The surface this binder covers is a stretch of beta strands bearing aromatic and aliphatic side chains, bordered by loops that mix hydrophobic and positively charged residues. It belongs to our target, an IrrE N-terminal-like domain-containing protein from Anaerotruncus colihominis.

Here is the target sequence, which may be one domain of the protein: MNKALSLYRELHEAGVSCFSWTLGSEKAATIELKGAYALFVDFDNITSAAEEAAVIAHEYGHIATGTTHRVCSPYDLVERHEHRANKWAIEKLLPRDELYALYADGLTQPWEIAEHAALPEDFVRRAMAYYHDQDAARL

We start from this 65-residue minibinder: QPPKFSAAEVEEPREEVEELDNYYIALKESKDDGKDGKKRRKRLKAILKLASAFFEYIQEEVYSQ

Co-folded model of the target and the binder:
Amino acid sequence: MNKALSLYRELHEAGVSCFSWTLGSEKAATIELKGAYALFVDFDNITSAAEEAAVIAHEYGHIATGTTHRVCSPYDLVERHEHRANKWAIEKLLPRDELYALYADGLTQPWEIAEHAALPEDFVRRAMAYYHDQDAARL
Amino acid sequence: QPPKFSAAEVEEPREEVEELDNYYIALKESKDDGKDGKKRRKRLKAILKLASAFFEYIQEEVYSQ
């Protein structure tokens, strides 16, 4: 199943309104109005199915973690909100157990994992770094 | 499938869009031409455009037959 299609279905079932929209340089955006959510996607700025899945999972992460951007948010709060959405998307699309199973199968390079999982290489690099930092923080 | 929005659910989104618009107007009038001021105005203008489009959709869902 196309990972992005599965995400869109989940968003639809959650009551999120999804729109195709021209966003200039942005690929997607999430808007909340008093508990109602909209996802806007600029398909002209998305270059592959792998990228689409990563972009949509990131926006879904904002909705799932309650970190949709608000007017006048402080810059450091925006950065923490992006981190939480990125964490959620990583765990959704490339769970720890799946990544480490790929390591055990001998796939250790980001490009190998990206090809296998149908995810962008930069997304895989972020996922690898995320789990590495988690492991380093364990006691 | 029940209606996604009701007439009672239109007023709060309207108020939020009005607050965004008022804030954008105030930000333009401040004329903060620094790097952060320009970024904040551009971001808020983009947010306001999308929020307005979403609110129009909500109205159409409530008042269409």

Every structure and outcome we discuss is a model's prediction, and none comes from an experiment.

The binder uses two helices. The first runs past target L33 and K34 toward V71 and C72, while the second lies across the strands, meeting target F19, W21, I31 and F40, among others. Each mutant is made from the best design so far and compared with it, and the positions changed are always the binder's.

## Mutant 1: positions 23 and 50

We begin with Y to N at position 23 and L to I at position 50. Y23, in the first helix, touches target V71 and C72; L50, in the second, sits among target W21, L23, I31 and F40.

This mutant ranks far lower, and the model cannot place it reliably. Losing the ring may matter, as may isoleucine's branch close to the backbone, but we cannot separate the two.

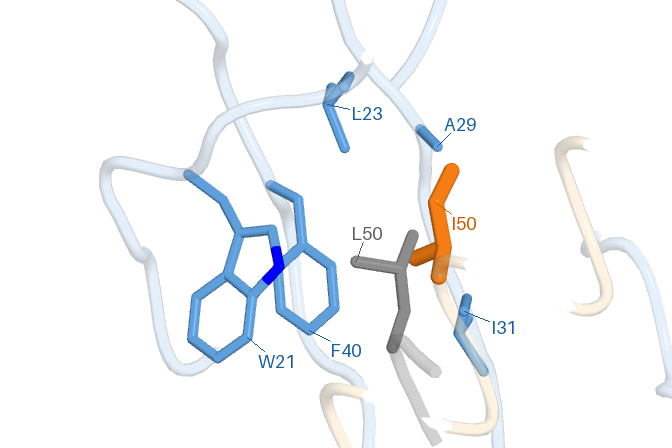
L to I at position 50 near target W21, I31 and F40, with the old side chain gray, the new one orange and target residues blue. These views use one predicted model apiece and draw its polar contacts as dashes; some don't hold up in repeat predictions, and the text doesn't count them.

## Mutant 2: positions 4 and 12

Next come K to Q at position 4 and E to W at position 12. K4, in a loop, hydrogen-bonds to target S17 and the G15 backbone. E12, in the first helix, lies against target K34.

The pair is predicted to be severely damaging, leaving no dependable binding arrangement. Glutamine may lack lysine's reach, or a bulky tryptophan may suit the target's lysine less than an acid does.

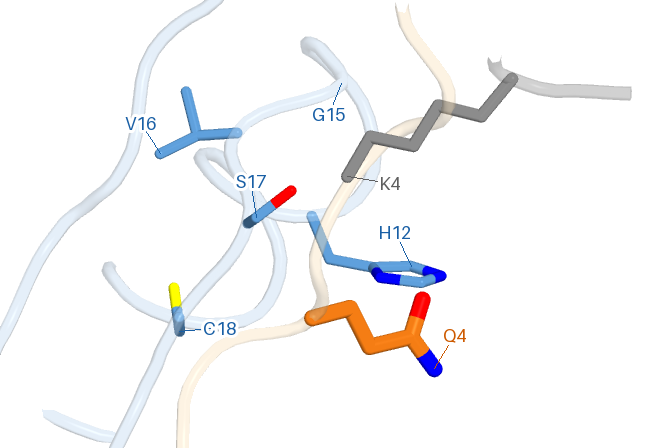
K to Q at position 4, overlaid on the earlier design's pose near target G15 and S17.

## Mutant 3: positions 13 and 50

Now take P to M at position 13 and L to M at position 50. P13, in the first helix, touches target L33 and K34, and L50 occupies the hydrophobic patch around target I31.

The modelled interface improves, and both changes carry forward. M13 keeps proline's partners, and M50 adds target A29 to leucine's, although binder K4 loses its hydrogen bond to target S17 and its packing against G15. Flexible methionine may fill the patch better, and removing proline may steady the helix; either could be responsible.

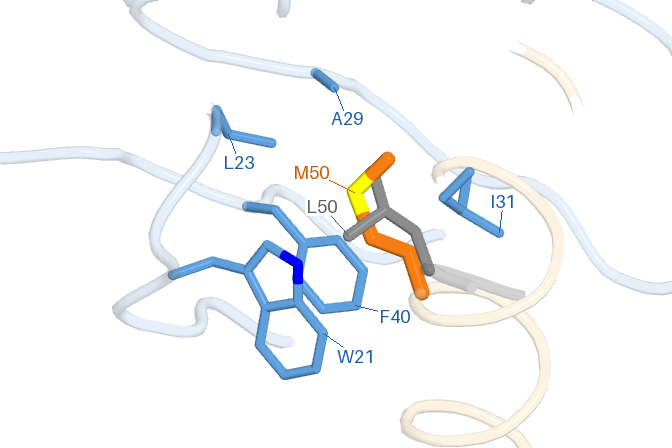
L to M at position 50 among target W21, L23, A29, I31 and F40.

## Mutant 4: positions 51 and 57

In the second helix, we have A to R at position 51 and Y to L at position 57. A51 just grazes target I31 and L33, while Y57 rests on target F19.

These changes are predicted to destabilize the complex greatly. R51 reaches target I31 and L57 still meets F19, but binder F54 loses its own contact with F19. A large charged group beside hydrophobic residues, or the missing ring, may disturb the helix's seating.

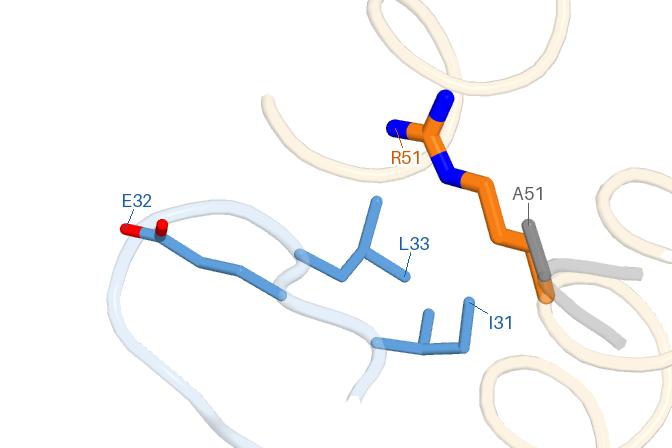
A to R at position 51 beside target I31, E32 and L33.

## Mutant 5: positions 40 and 50

Here the changes are R to L at position 40 and M to I at position 50. R40, in the second helix, has no lasting target contact, whereas M50 fills the hydrophobic patch.

The result ranks lower. L40 finds no partner, and I50 retains only target I31 and F40, though binder A51, A53 and F54 gain contacts there. Isoleucine's shorter reach is the likelier cause.

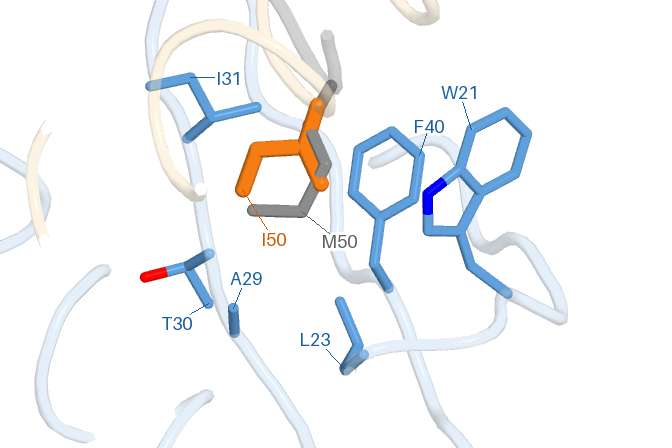
M to I at position 50 amid target W21, L23, A29, I31 and F40.

## Mutant 6: positions 13 and 53

Consider M to S at position 13 with A to G at position 53. M13 contacts target L33 and K34, and A53, in the second helix, sits against target W21.

The modelled interface deteriorates sharply. S13 keeps only target L33, G53 hardly reaches W21, and binder F5 comes off target A36. Both changes remove nonpolar surface, and both probably weaken their helices.

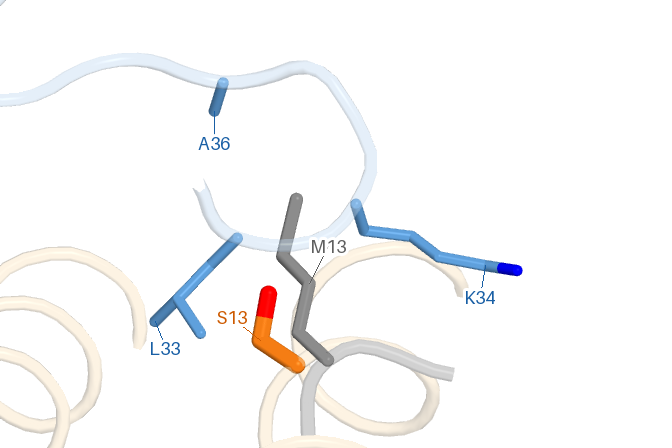
M to S at position 13 near target L33, K34 and A36.

## Mutant 7: positions 16 and 20

The first helix receives E to D at position 16 and L to I at position 20. E16 touches target L33 and K34, hydrogen-bonding to the K34 backbone, while L20 meets target V71.

Both are predicted to be tolerated, without a gain, so neither is kept. D16 preserves the hydrogen bond and trades target L33 for a salt bridge with K34, perhaps an even exchange. I20 stays on target V71, and binder Y23 picks up target C72.

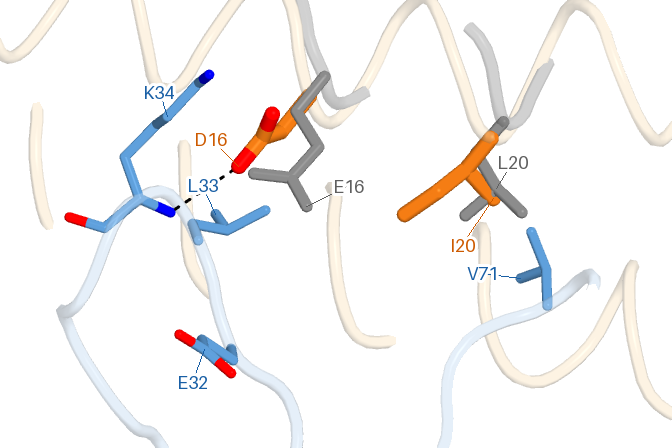
E to D at position 16 and L to I at position 20, with target L33, K34 and V71.

## Mutant 8: positions 50 and 54

This time M to I at position 50 accompanies F to L at position 54. M50 spans the patch from target W21 to F40. One turn along, F54 contacts target F19, L33, A36, Y37 and A38.

The mutant ranks far lower, and its placement is uncertain. Since isoleucine 50 costs less in mutant 5, losing the phenylalanine ring probably adds to the harm.

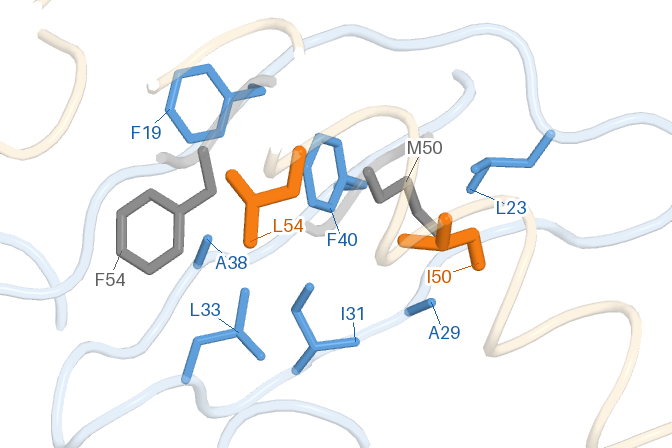
F to L at position 54 and M to I at position 50, with target F19, I31, L33 and F40.

## Mutant 9: positions 54 and 58

What about F to D at position 54 and I to R at position 58? F54 lies between target F19 and L33, and I58, farther along the helix, only brushes L33.

The predicted damage is severe, with no trustworthy complex to inspect. Burying aspartate among hydrophobic side chains should be costly, though the arginine may contribute.

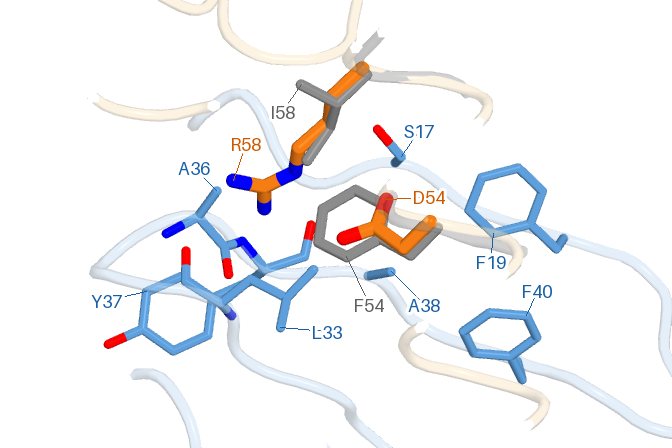
F to D at position 54 and I to R at position 58, overlaid on the earlier pose near target F19, L33 and A38.

## Mutant 10: positions 23 and 50

We turn to Y to M at position 23 and M to K at position 50. In the best design so far, Y23 only skims target V71, while M50 touches target W21, L23, A29, I31 and F40.

The pair is predicted to destabilize the complex. M23 settles against target V71, and K50 forms a salt bridge with target E26 but gives up W21 and L23. The charge pair apparently fails to repay the lost hydrophobic contact.

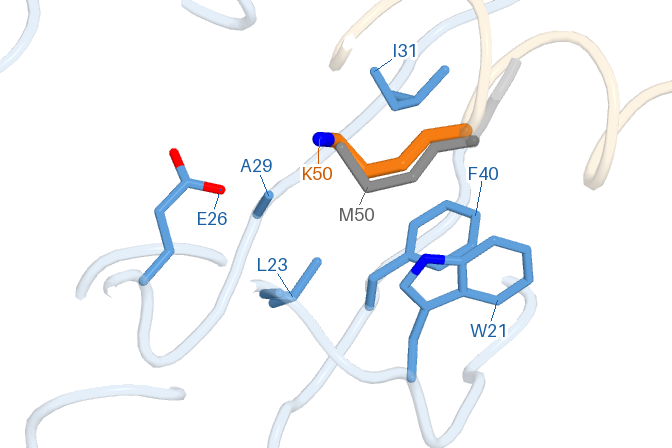
M to K at position 50 with target W21, L23, E26 and I31.

## Mutant 11: positions 20 and 57

Now we pair L to I at position 20 with Y to H at position 57. The old residues touch target V71 and F19, respectively.

The ranking hardly moves, and we keep neither change. Both contacts survive, and H57 adds a hydrogen bond to target S17. A smaller aromatic ring seems sufficient here.

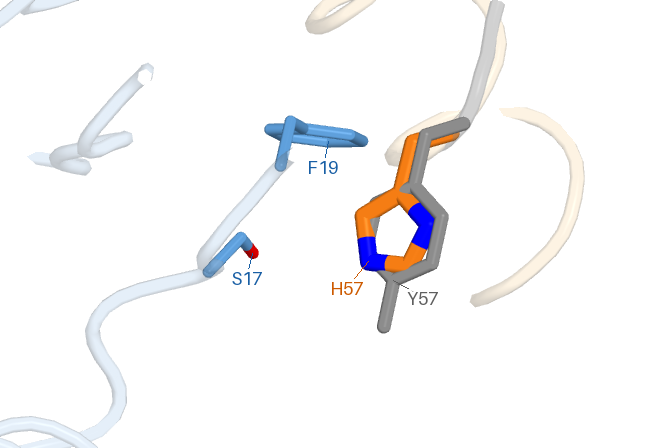
Y to H at position 57 beside target S17 and F19.

## Mutant 12: positions 41 and 43

Next are R to V at position 41 and R to E at position 43. Neither of these second-helix arginines holds a consistent contact with the target.

This mutant ranks level with the best design so far, which stays. The new residues make no lasting contact either, presumably why the shift in charge matters so little.

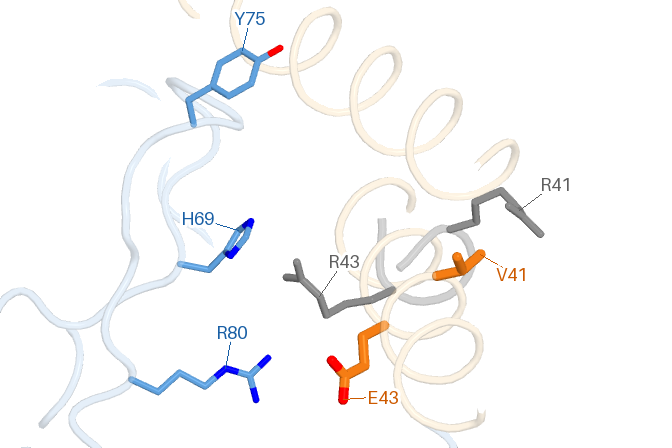
R to E at position 43 and R to V at position 41, with target H69, Y75 and R80.

## Mutant 13: positions 20 and 54

Here L to I at position 20 comes with F to N at position 54. L20 touches target V71, and F54 covers the strands around target F19 and A38.

The ranking falls far lower, and the model finds no convincing placement. Isoleucine 20 is tolerated in mutants 7 and 11, which points to asparagine. Even uncharged, a small polar group seems a poor substitute for the ring.

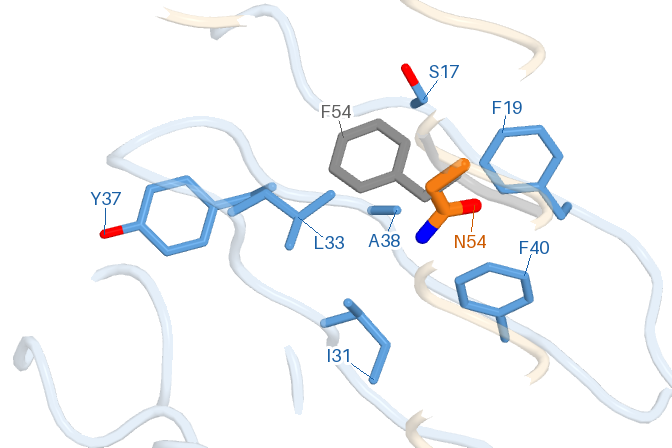
F to N at position 54, overlaid on the earlier pose among target F19, L33, Y37 and A38.

## Mutant 14: positions 5 and 53

Take F to I at position 5 and A to F at position 53. F5, in the opening loop, contacts target A36, and A53 meets target W21.

The changes are predicted to be tolerated, but bring no advantage and are left behind. I5 loses its contact, while F53 reaches target F19, W21 and F40. A gain may offset a loss, or both may be unimportant.

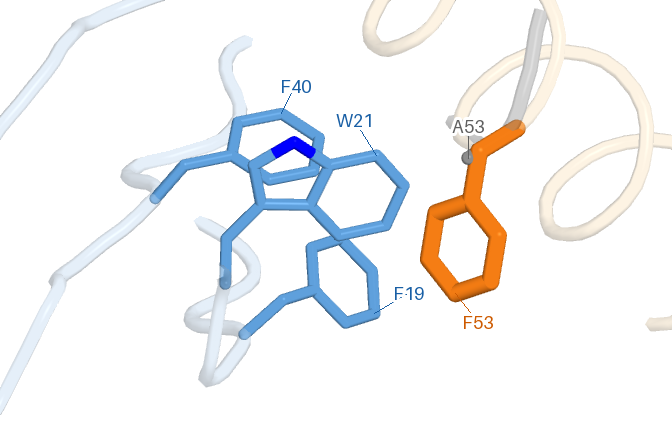
A to F at position 53 with target F19, W21 and F40.

## Mutant 15: positions 50 and 57

We move to M to P at position 50 and Y to D at position 57. M50 sits in its hydrophobic patch, and Y57 leans on target F19.

The modelled interface deteriorates. P50 keeps only target W21 and F40, and D57 scarcely meets F19, although binder I47 and F54 gain contacts around target I31. Proline may distort the helix, and aspartate offers little to an aromatic neighbour.

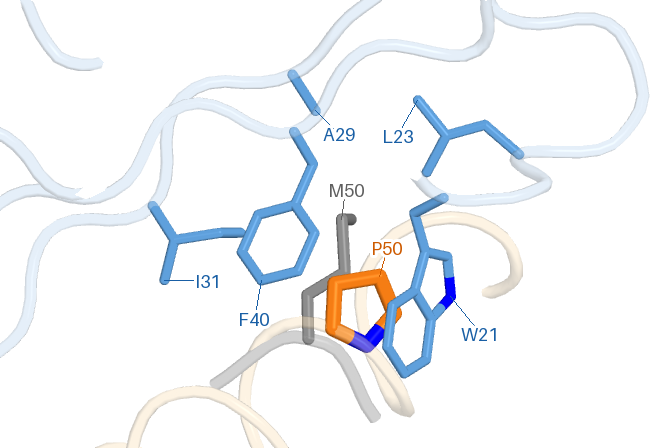
M to P at position 50 near target W21, I31 and F40.

## Mutant 16: positions 16 and 54

This mutant combines E to K at position 16 with F to A at position 54. E16 hydrogen-bonds to the backbone of target K34, and F54 nestles between target F19 and L33.

It ranks far lower, without a reliable docking position. Alanine probably leaves a gap, and the new lysine may repel target K34.

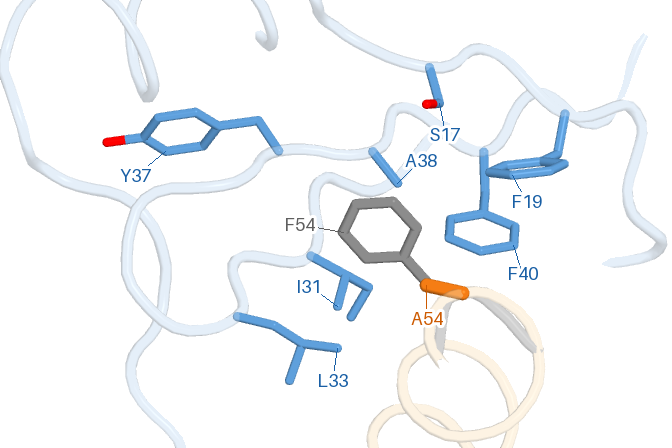
F to A at position 54, overlaid on the earlier pose near target F19, L33 and A38.

## Mutant 17: positions 44 and 47

In the second helix come L to Q at position 44 and I to E at position 47. L44 by now has no persistent target contact, and I47 only grazes target I31 and H69.

The pair is predicted to be advantageous, and both changes carry forward. Q44 brushes target V71, E47 and binder R40 rest against it, and binder Y23 gains target C72. Polar side chains may better suit this loop, where target R70 offers a positive charge, but neither change is tested alone.

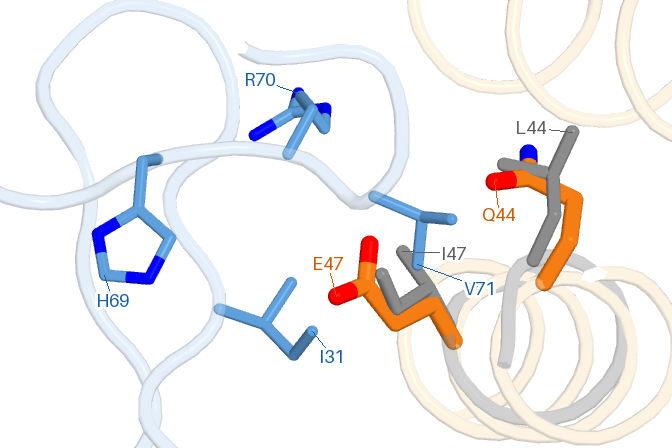
I to E at position 47 and L to Q at position 44, with target I31, H69, R70 and V71.

## Mutant 18: positions 12 and 20

Now we have E to D at position 12 and L to I at position 20. E12 touches target K34, and L20 currently lies against target R70.

The ranking is essentially unchanged, so neither is adopted. Both contacts persist, as we might expect of conservative changes. Binder E47 gains a salt bridge to target R70 and a hydrogen bond to the V71 backbone; the contacts do not explain why this brings no benefit.

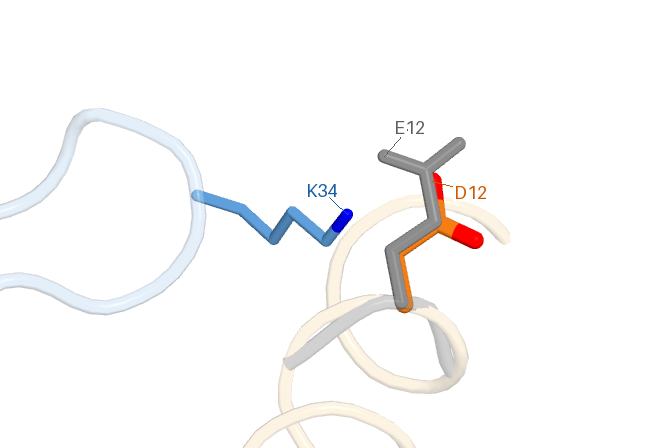
E to D at position 12 beside target K34.

## Mutant 19: positions 13 and 53

Consider M to P at position 13 and A to I at position 53. M13 contacts target L33 and K34, and A53 touches target W21.

The changes are predicted to destabilize the complex severely, and no credible arrangement emerges. The starting design accommodates proline 13, and phenylalanine is tolerated at 53, so neither proline nor bulk is an obvious explanation alone. Proline and beta-branched isoleucine may together compromise the helices' fit.

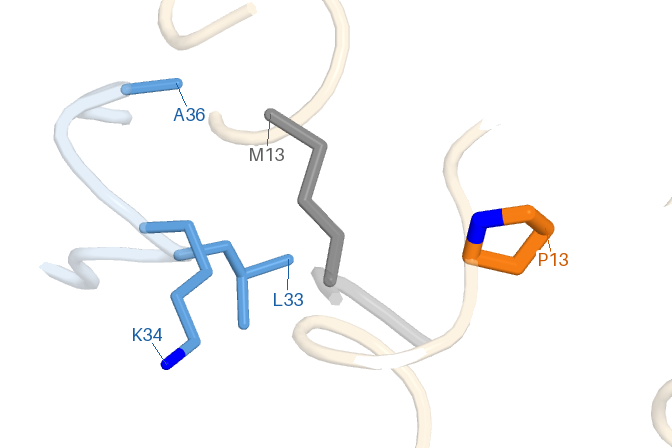
M to P at position 13, overlaid on the earlier pose near target L33, K34 and A36.

## What the predictions favor

The best design overall is mutant 17, with this sequence: QPPKFSAAEVEEMREEVEELDNYYIALKESKDDGKDGKKRRKRQKAELKMASAFFEYIQEEVYSQ

It carries P to M at position 13, L to Q at position 44, I to E at position 47 and L to M at position 50. It ranks far higher than the start, and its interface is predicted with confidence.

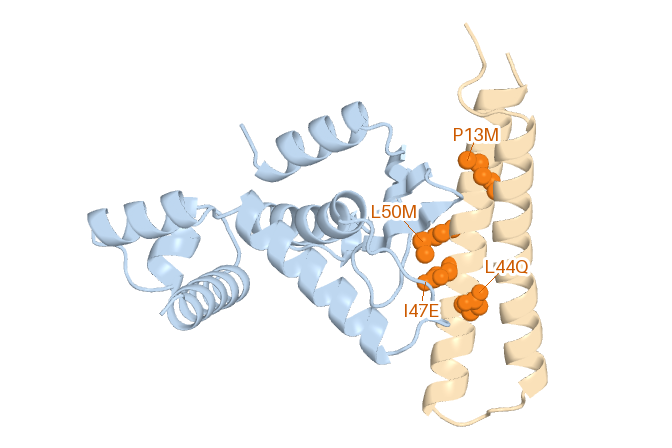
The whole final complex, with the target pale blue, the binder pale orange and side chains that differ from the start as orange spheres.

The predictions favor a hydrophobic second helix laid across the target's strands. Keep phenylalanine at binder position 54, since every mutant replacing it ranks far lower. At 50 they favor methionine, long and flexible enough to span target W21, L23, A29, I31 and F40. Position 57 appears to suit an aromatic ring against target F19, and 53 accepts alanine or phenylalanine against target W21.

In the first helix, they favor methionine at 13 and acids at 12 and 16 beside target L33 and K34, with leucine or isoleucine at 20. Toward the target's R70 and V71 loop, they prefer the polar pair of binder Q44 and E47.

Because the changes come in pairs, the warnings are inferences too. The predictions argue against smaller or polar residues at 54, isoleucine, lysine or proline at 50, glycine or isoleucine at 53, and new charges on the binder's hydrophobic face.